Engineer: The target is a thioesterase domain-containing protein from Pseudodonghicola.

Target sequence: MRDQMWDQDMPNMDLGAFNRLVGVELDAWGPGLSRVVFDVEDKHMNGLGIAHGGSAMTGLDFAMGMAACYTPAGEPRRRCVTLSMNTQFLKALSPGRAVIEARQVGGGGKTVFLEAELRDAEADVCSRAQGVFRRIASEG

Starting nanobody, numbered sequentially: QVQLVESGGGLVQAEGSLRLSCLVSGDLFFIGLLGWYRQAPGKQREFVARINVWGKTYYADSVRGRFTISKDNSKKTLYLQMGSLQPEDTAVYYCRLEWFGAYWGQGTQVTVSS

Structure prediction before any mutation:
Amino acid sequence: MRDQMWDQDMPNMDLGAFNRLVGVELDAWGPGLSRVVFDVEDKHMNGLGIAHGGSAMTGLDFAMGMAACYTPAGEPRRRCVTLSMNTQFLKALSPGRAVIEARQVGGGGKTVFLEAELRDAEADVCSRAQGVFRRIASEG
Amino acid sequence: QVQLVESGGGLVQAEGSLRLSCLVSGDLFFIGLLGWYRQAPGKQREFVARINVWGKTYYADSVRGRFTISKDNSKKTLYLQMGSLQPEDTAVYYCRLEWFGAYWGQGTQVTVSS
């Protein structure tokens, strides 16, 4: 059961300059599934002193995208692009660690449907998202 | 159903060592994000350490270099080896598992005397 959910080997890949800038980190990765961690710091704050919604959306988008394009070790990297994303902001996100969990909920070979939740350090849901992603052909 | 049971707390002299254990009942042990938190009297619960499914570890600055988190998959047990303990490390230590929410143990008291 556990081996079917998460990849046993940490992927060796570049997560992208923007994800590095925001500070998102992949914590677990499997078919149609991902967990992302994200340390909310002063650089993520808006003018009200709470995390900018765009910061949360970056993490949610990344988590859903990674779940959409899971690549088993040794296979050509699969990539995807975001077609749409809808986000509900349910609780203000304060400084501290956020955990985002994303899962595929539908779709097929090219177009996939995902959802994700972002929880704060107290495990309270701060945001939820639903997204549509398109898988791009792998490079051979 | 998952339950987390901490053990290994107690009274220890400053500069001493202690090893905490957290037994996790159920397969969420292999799935969830595992970590240790602590709460000192009159303070909010704070992060201590976590370990991901690939074995990568993360520590709060206050414990880095003194504490080591690890796990034993065969025993479904999470560990926290605490060294160079100081009175400021006195707290109730909690095991936590995160998977679309959080599961907490009941905690184990660690008291470091000067």
């Amino acid at each position: 059961m556990r081996d079917q959910m998460w990849d046993q080997d940490m992927p060796n890949m570049d997560l992208g300059a923007f994800n590095r800038l925001v500070g998102v980190e992949l914590d677990a990765w499997g078919p149609g599934l991902s967990r992302v961690v994200f340390d909310v710091e002063d650089k993520h704050m808006n003018g009200l002193g709470i995390a900018h919604g765009g910061s949360a959306m970056t993490g949610l988008d990344f988590a859903m995208g990674m779940a959409a394009c899971y690549t088993p070790a040794g296979e050509p990297r699969r990539r995807c692009v975001t077609l749409s994303m809808n986000t509900q902001f349910l609780k203000a996100l304060s400084p501290g660690r956020a955990v985002i969990e994303a899962r595929q909920v539908g779709g097929g070979g090219k177009t996939v449907f995902l959802e994700a939740e972002l929880r704060d350090a107290e495990a309270d849901v701060c945001s939820r998202a639903q997204g549509v992603f398109r898988r791009i052909a792998s490079e051979g | 159903q998952v339950q987390l049971v901490e053990s290994g707390g107690g009274l220890v002299q400053a500069e001493g060592s202690l090893r905490l254990s957290c037994l996790v009942s159920g397969d969420l042990f292999f799935i969830g994000l595992l970590g240790w938190y602590r709460q000192a009297p009159g303070k909010q619960r704070e992060f201590v350490a976590r370990i991901n499914v690939w074995g990568k570890t993360y520590y709060a600055d206050s414990v880095r270099g003194r504490f080591t988190i690890s796990k034993d998959n065969s025993k479904k047990t999470l560990y926290l080896q605490m060294g160079s303990l100081q009175p400021e490390d006195t707290a109730v230590y909690y095991c936590r598992l995160e998977w679309f929410g959080a599961y907490w143990g009941q905690g184990t008291q660690v008291t470091v005397s000067s």

Analyst: All structures and binding effects here are computed predictions, not measurements.

Engineer: Tighter or looser binding after swapping the binder's glycine 32 to glutamate, in CDR1?

Analyst: Far looser, by prediction. Gly32 only grazes the target's Arg35, and the mutant has no reliable placement. An acid might seem a good partner for that arginine, but there may be no room for a side chain. The starting sequence remains the working design.

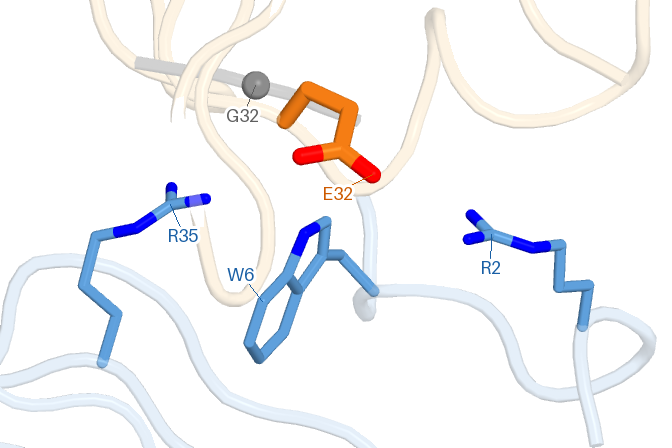
Glycine 32 to glutamate, with the old residue gray, the new one orange, and target Arg2, Trp6 and Arg35 blue. Only one of the repeated predictions is pictured each time, with dashes for its possible hydrogen bonds; the text counts only contacts that most of the models share.

Engineer: Tell me whether arginine 50 to glutamate in CDR2, with tryptophan 99 to lysine in CDR3, leaves binding better or worse.

Analyst: Worse, as modelled, so neither stays. Glu50 turns a like-charge encounter with target Arg97 into a salt bridge, but sits near the target's acidic Asp27. Binder Phe47 and Asn52 also gain contacts. Meanwhile, Trp99 lay against target Met5, Trp6, Leu33 and Glu101, and lysine keeps only Trp6. Losing the broad ring may outweigh the gains, though the two swaps can't be separated.

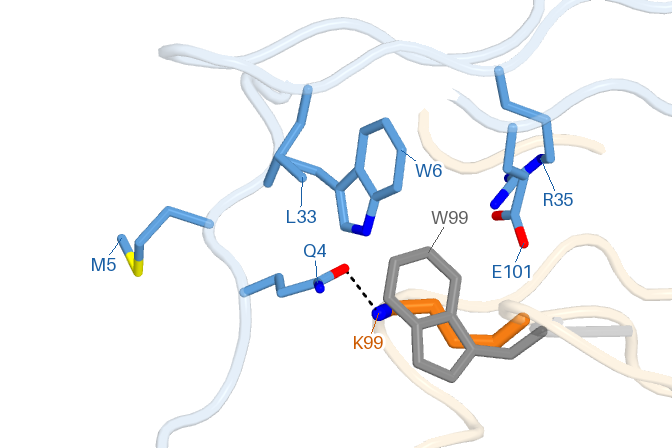
Tryptophan 99 to lysine, among target Met5, Trp6, Leu33 and Glu101.

Engineer: Is phenylalanine 30 to tyrosine in CDR1, with tryptophan 54 to leucine in CDR2, a downgrade?

Analyst: Yes, a large predicted downgrade, with no dependable pose. Phe30 only brushes target Trp6. Trp54, however, hydrogen-bonds to the target's Asp7 backbone and rests against two of its stretches, loop residues Gln8 to Pro11 and strand residues Leu26 to Trp29. Shrinking that ring is the likelier cause, though both swaps could contribute.

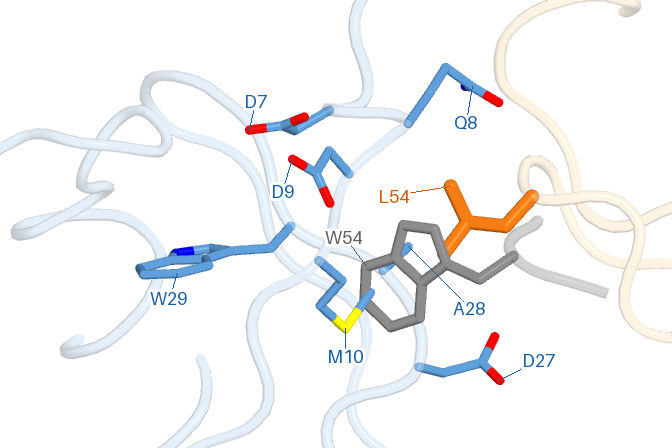
Tryptophan 54 to leucine, beside target Asp7 to Met10 and Asp27 to Trp29.

Engineer: Tighter or looser after valine 53 to isoleucine, in CDR2?

Analyst: Neither, really, in the prediction. Both side chains nestle against target Trp6 and Ala28, and the extra carbon finds no new partner. Valine stays.

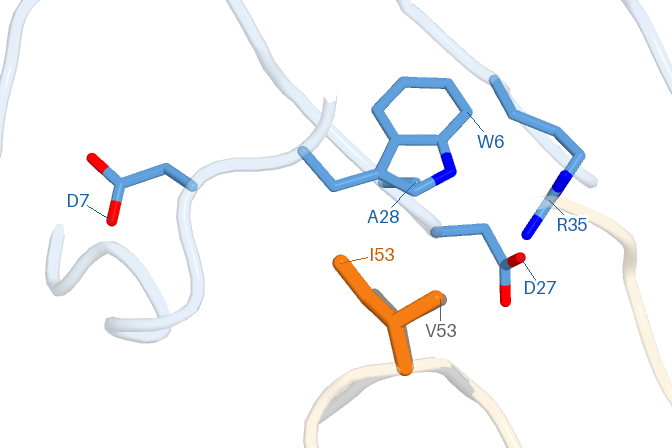
Valine 53 to isoleucine, near target Trp6 and Ala28.

Engineer: Does tryptophan 54 to methionine, alone, leave binding better or worse?

Analyst: Much worse, as computed, with no convincing complex. Methionine is hydrophobic but has neither the flat ring nor its hydrogen-bonding NH, so it probably can't bridge the target's loop and strand. Trp54 stays.

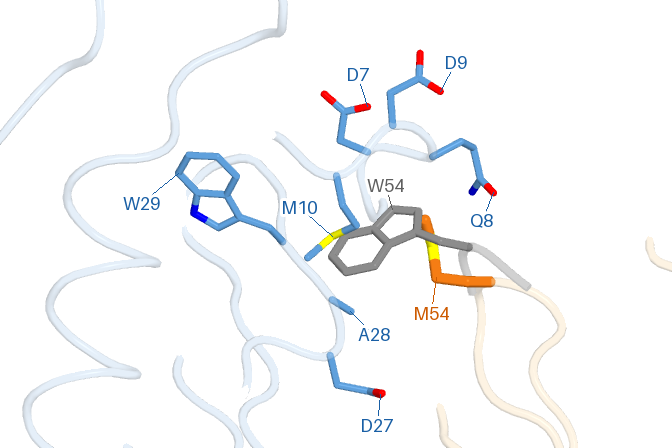
Tryptophan 54 to methionine, beside target Asp7 to Met10 and Asp27 to Trp29.

Engineer: Should phenylalanine 30 to leucine, with isoleucine 31 to tyrosine, count as a downgrade?

Analyst: Yes, a steep one is expected, and both are dropped. Phe30 is peripheral, but Ile31 leans on target Met5 and makes backbone hydrogen bonds to Trp6 and Arg35. A bulky tyrosine might displace that backbone, though with two swaps and no trustworthy pose this is conjecture.

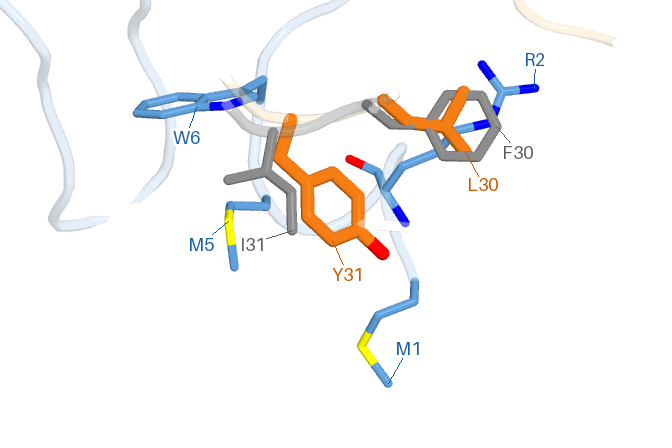
Isoleucine 31 to tyrosine and phenylalanine 30 to leucine, laid onto the earlier pose near target Met1, Arg2, Met5 and Trp6.

Engineer: Tighter or looser after phenylalanine 30 to glutamine, plus phenylalanine 100 to arginine in CDR3?

Analyst: Tighter, by prediction, and this becomes the working design. Gln30 just skims target Trp6 and Gln8. Arg100 keeps Phe100's backbone hydrogen bond to target Glu101, but loses the one to Arg119 and the packing against Glu101, Arg103 and Glu117. It also brings a like charge near Arg103. Elsewhere, binder Glu98 gains contact with target Val99, while binder Leu33 leaves target Arg35 and binder Trp99 leaves target Leu33. These contacts don't explain the gain, and neither swap can take the credit alone.

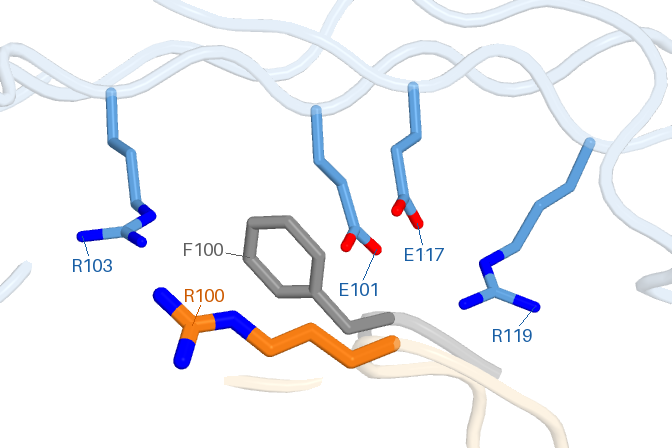
Phenylalanine 100 to arginine, among target Glu101, Arg103, Glu117 and Arg119.

Engineer: Tell me whether glutamate 98 to aspartate, in CDR3, binds better or worse than that.

Analyst: Neither; modelled binding looks about equal. The shorter acid gives up packing against target Val99 and only lightly meets Arg35, Val99 and Glu101, suggesting that this packing matters little. Glu98 stays.

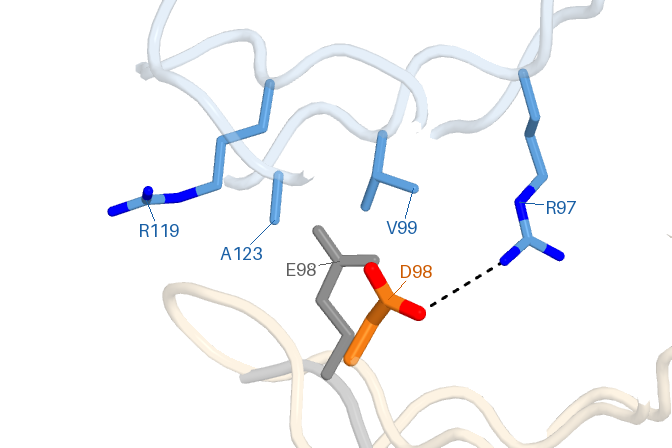
Glutamate 98 to aspartate, near target Arg97, Val99, Arg119 and Ala123.

Engineer: Is glycine 101 to arginine, in the same loop, a downgrade?

Analyst: Yes, a severe predicted one, so glycine stays. It sits just within reach of target Arg119 and Ala123, and the mutant finds no settled position. Arginine could crowd the loop or repel the target's Arg119.

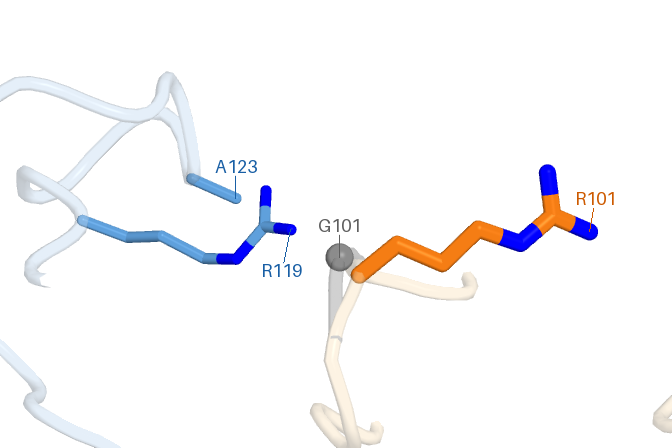
Glycine 101 to arginine, laid onto the earlier pose beside target Arg119 and Ala123.

Engineer: Tighter or looser after tryptophan 54 to methionine, now in this working design?

Analyst: Far looser again, as computed, and without a credible pose. Trp54 still has its bond to target Asp7 and its broad packing, and the swaps at 30 and 100 apparently can't make up for losing them. It stays.

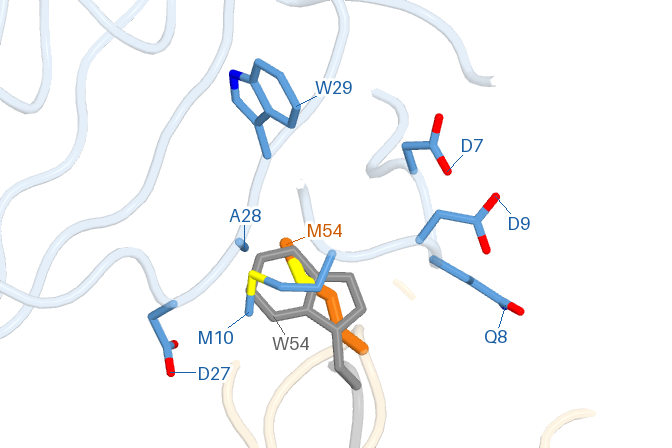
Tryptophan 54 to methionine, with target Asp7 to Met10 and Asp27 to Trp29.

Engineer: Does glutamine 30 to lysine, with arginine 50 to asparagine, leave binding better or worse?

Analyst: Much worse, by prediction, with no reliable complex, so neither is kept. Gln30 makes only glancing contact, whereas Arg50 here forms a salt bridge with target Asp27 and lies along Arg97. Short, neutral asparagine would lose the bridge and perhaps the packing, but lysine may share the blame.

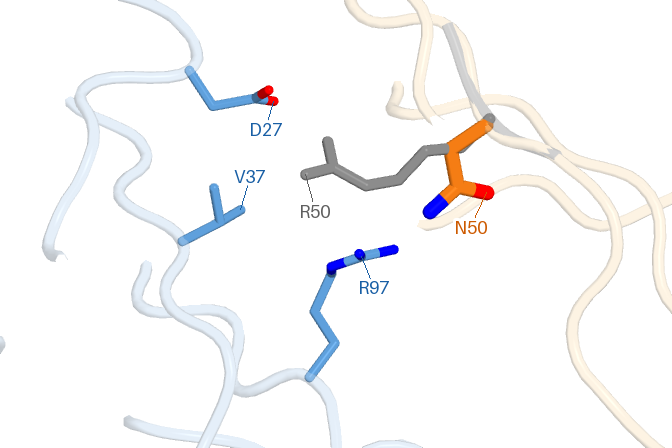
Arginine 50 to asparagine, laid onto the earlier pose near target Asp27, Val37 and Arg97.

Engineer: Would glycine 32 to leucine be a downgrade?

Analyst: Yes, a large one as modelled, and it is dropped. The mutant can't be placed with confidence. A hydrophobic side chain near target Arg35 fails as the acid did, which points to space or backbone shape more than charge.

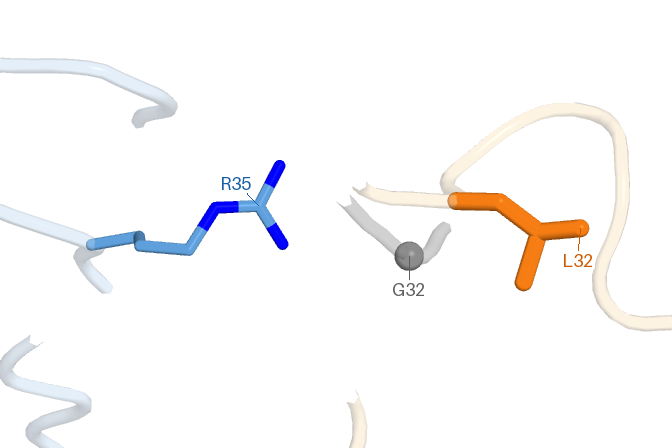
Glycine 32 to leucine, laid onto the earlier pose beside target Arg35.

Engineer: Tighter or looser after alanine 102 to leucine, in CDR3?

Analyst: Tighter, in the prediction, and Leu102 joins the working design. Alanine hardly reached target Ala123, while leucine settles against both Glu122 and Ala123. Binder Arg100 also trades its backbone hydrogen bond to target Glu101 for a salt bridge. The longer side chain plausibly helps by covering more of this target loop.

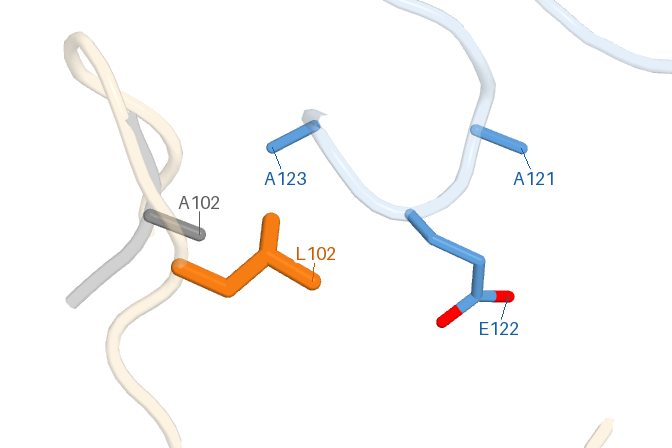
Alanine 102 to leucine, beside target Ala121, Glu122 and Ala123.

Engineer: Tell me whether arginine 50 to tyrosine leaves binding better or worse.

Analyst: Far worse, as computed, with no well-defined pose. Tyrosine could in principle stack against target Arg97, but it can't form the salt bridge with Asp27. That pairing may be why every mutant replacing Arg50 has suffered. Arginine stays.

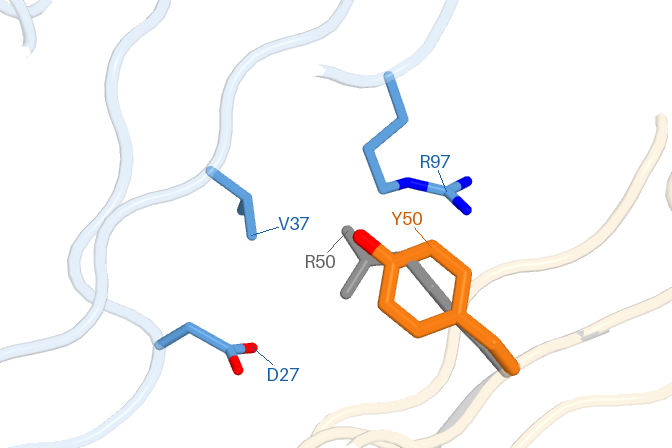
Arginine 50 to tyrosine, laid onto the earlier pose near target Asp27, Val37 and Arg97.

Engineer: With Leu102 in place, is glycine 32 to leucine a downgrade?

Analyst: Yes, still a large predicted one. Leu32 finds no lasting partner, not even target Arg35. Binder Ile31 gains packing against target Asp3 and Trp6, but Arg100 loses its salt bridge to target Glu101. Leucine seems to shift how the binder sits, and glycine stays.

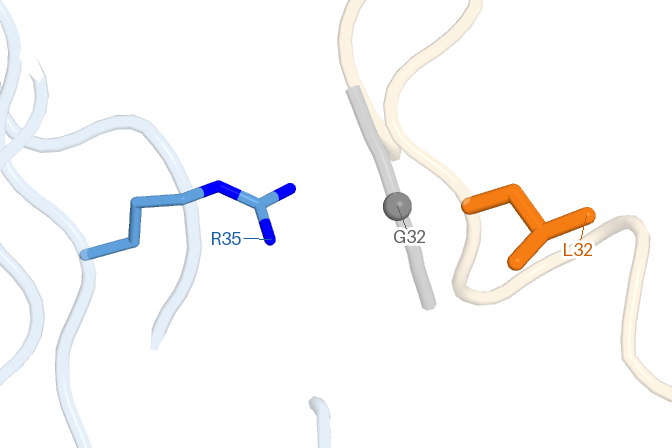
Glycine 32 to leucine, near target Arg35.

Engineer: Tighter or looser after arginine 100 to histidine?

Analyst: Looser, as modelled. Histidine avoids the like charge of target Arg103, but offers Glu101 only a hydrogen bond in place of the salt bridge. The charge pairing seems worth the nearby repulsion, and Arg100 stays.

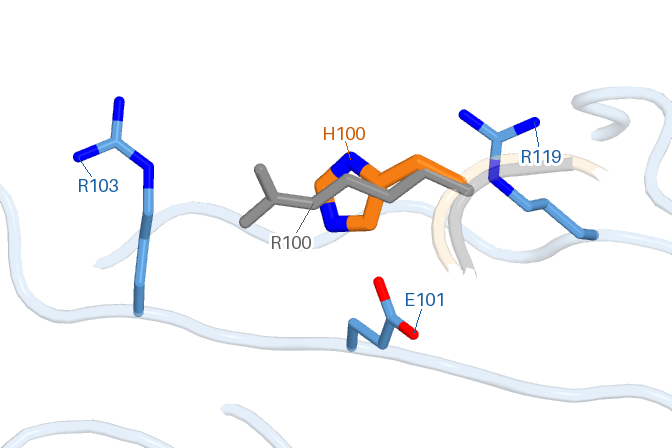
Arginine 100 to histidine, among target Glu101, Arg103 and Arg119.

Engineer: Does asparagine 52 to valine, in CDR2, leave binding better or worse?

Analyst: Much worse, by prediction, so asparagine stays. It scarcely meets target Asp27, whereas valine presses against it. Binder Glu98 gains a salt bridge to target Arg97, but Arg50 and Arg100 lose theirs to target Asp27 and Glu101. A branched, nonpolar group beside the acid may unsettle those pairings.

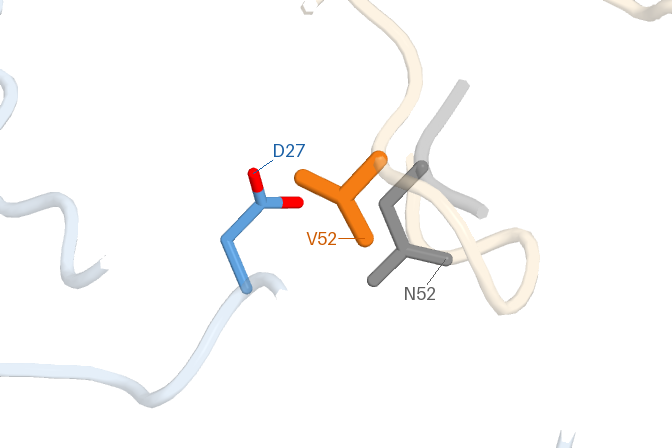
Asparagine 52 to valine, beside target Asp27.

Engineer: Which design comes out best overall?

Analyst: The one carrying phenylalanine 30 to glutamine, phenylalanine 100 to arginine and alanine 102 to leucine. It is predicted to bind far better than the start, with a confidently modelled interface.

Its sequence: QVQLVESGGGLVQAEGSLRLSCLVSGDLFQIGLLGWYRQAPGKQREFVARINVWGKTYYADSVRGRFTISKDNSKKTLYLQMGSLQPEDTAVYYCRLEWRGLYWGQGTQVTVSS

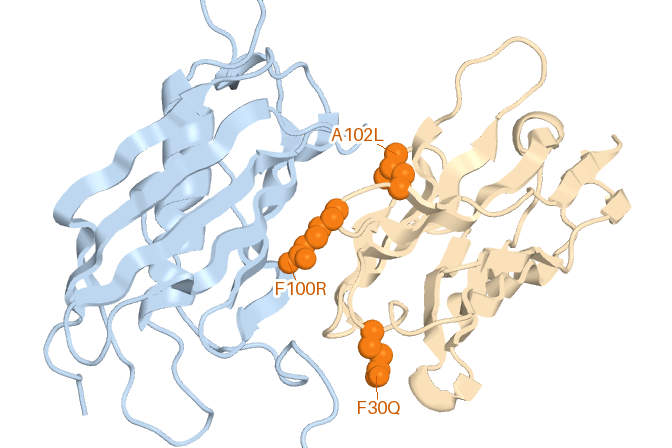
The whole final complex, with the target pale blue, the binder pale orange and the side chains that differ from the start as orange spheres.

Engineer: What does this target want from a binder?

Analyst: In CDR2, the predictions favor tryptophan at 54, spanning the target's loop and strand, with valine or isoleucine at 53. They favor Arg50 paired with target Asp27, and polar Asn52 alongside. Binder Lys56 and Tyr58 engage target Glu25, though no swap tests them.

In CDR3, they favor a broad ring at 99 against target Met5 and Trp6, arginine at 100 for target Glu101, and leucine at 102 against target Glu122 and Ala123. Either acid serves at 98. In CDR1, Ile31 supplies backbone hydrogen bonds, and Gln30 hydrogen-bonds to target Gln4 in the final model. The evidence for 30, 31 and 99 comes only from paired swaps.

They disfavor replacing Trp54 or Arg50, putting valine at 52 or histidine at 100, and adding bulk at Gly32 or Gly101. A position that makes little contact is not necessarily free to change.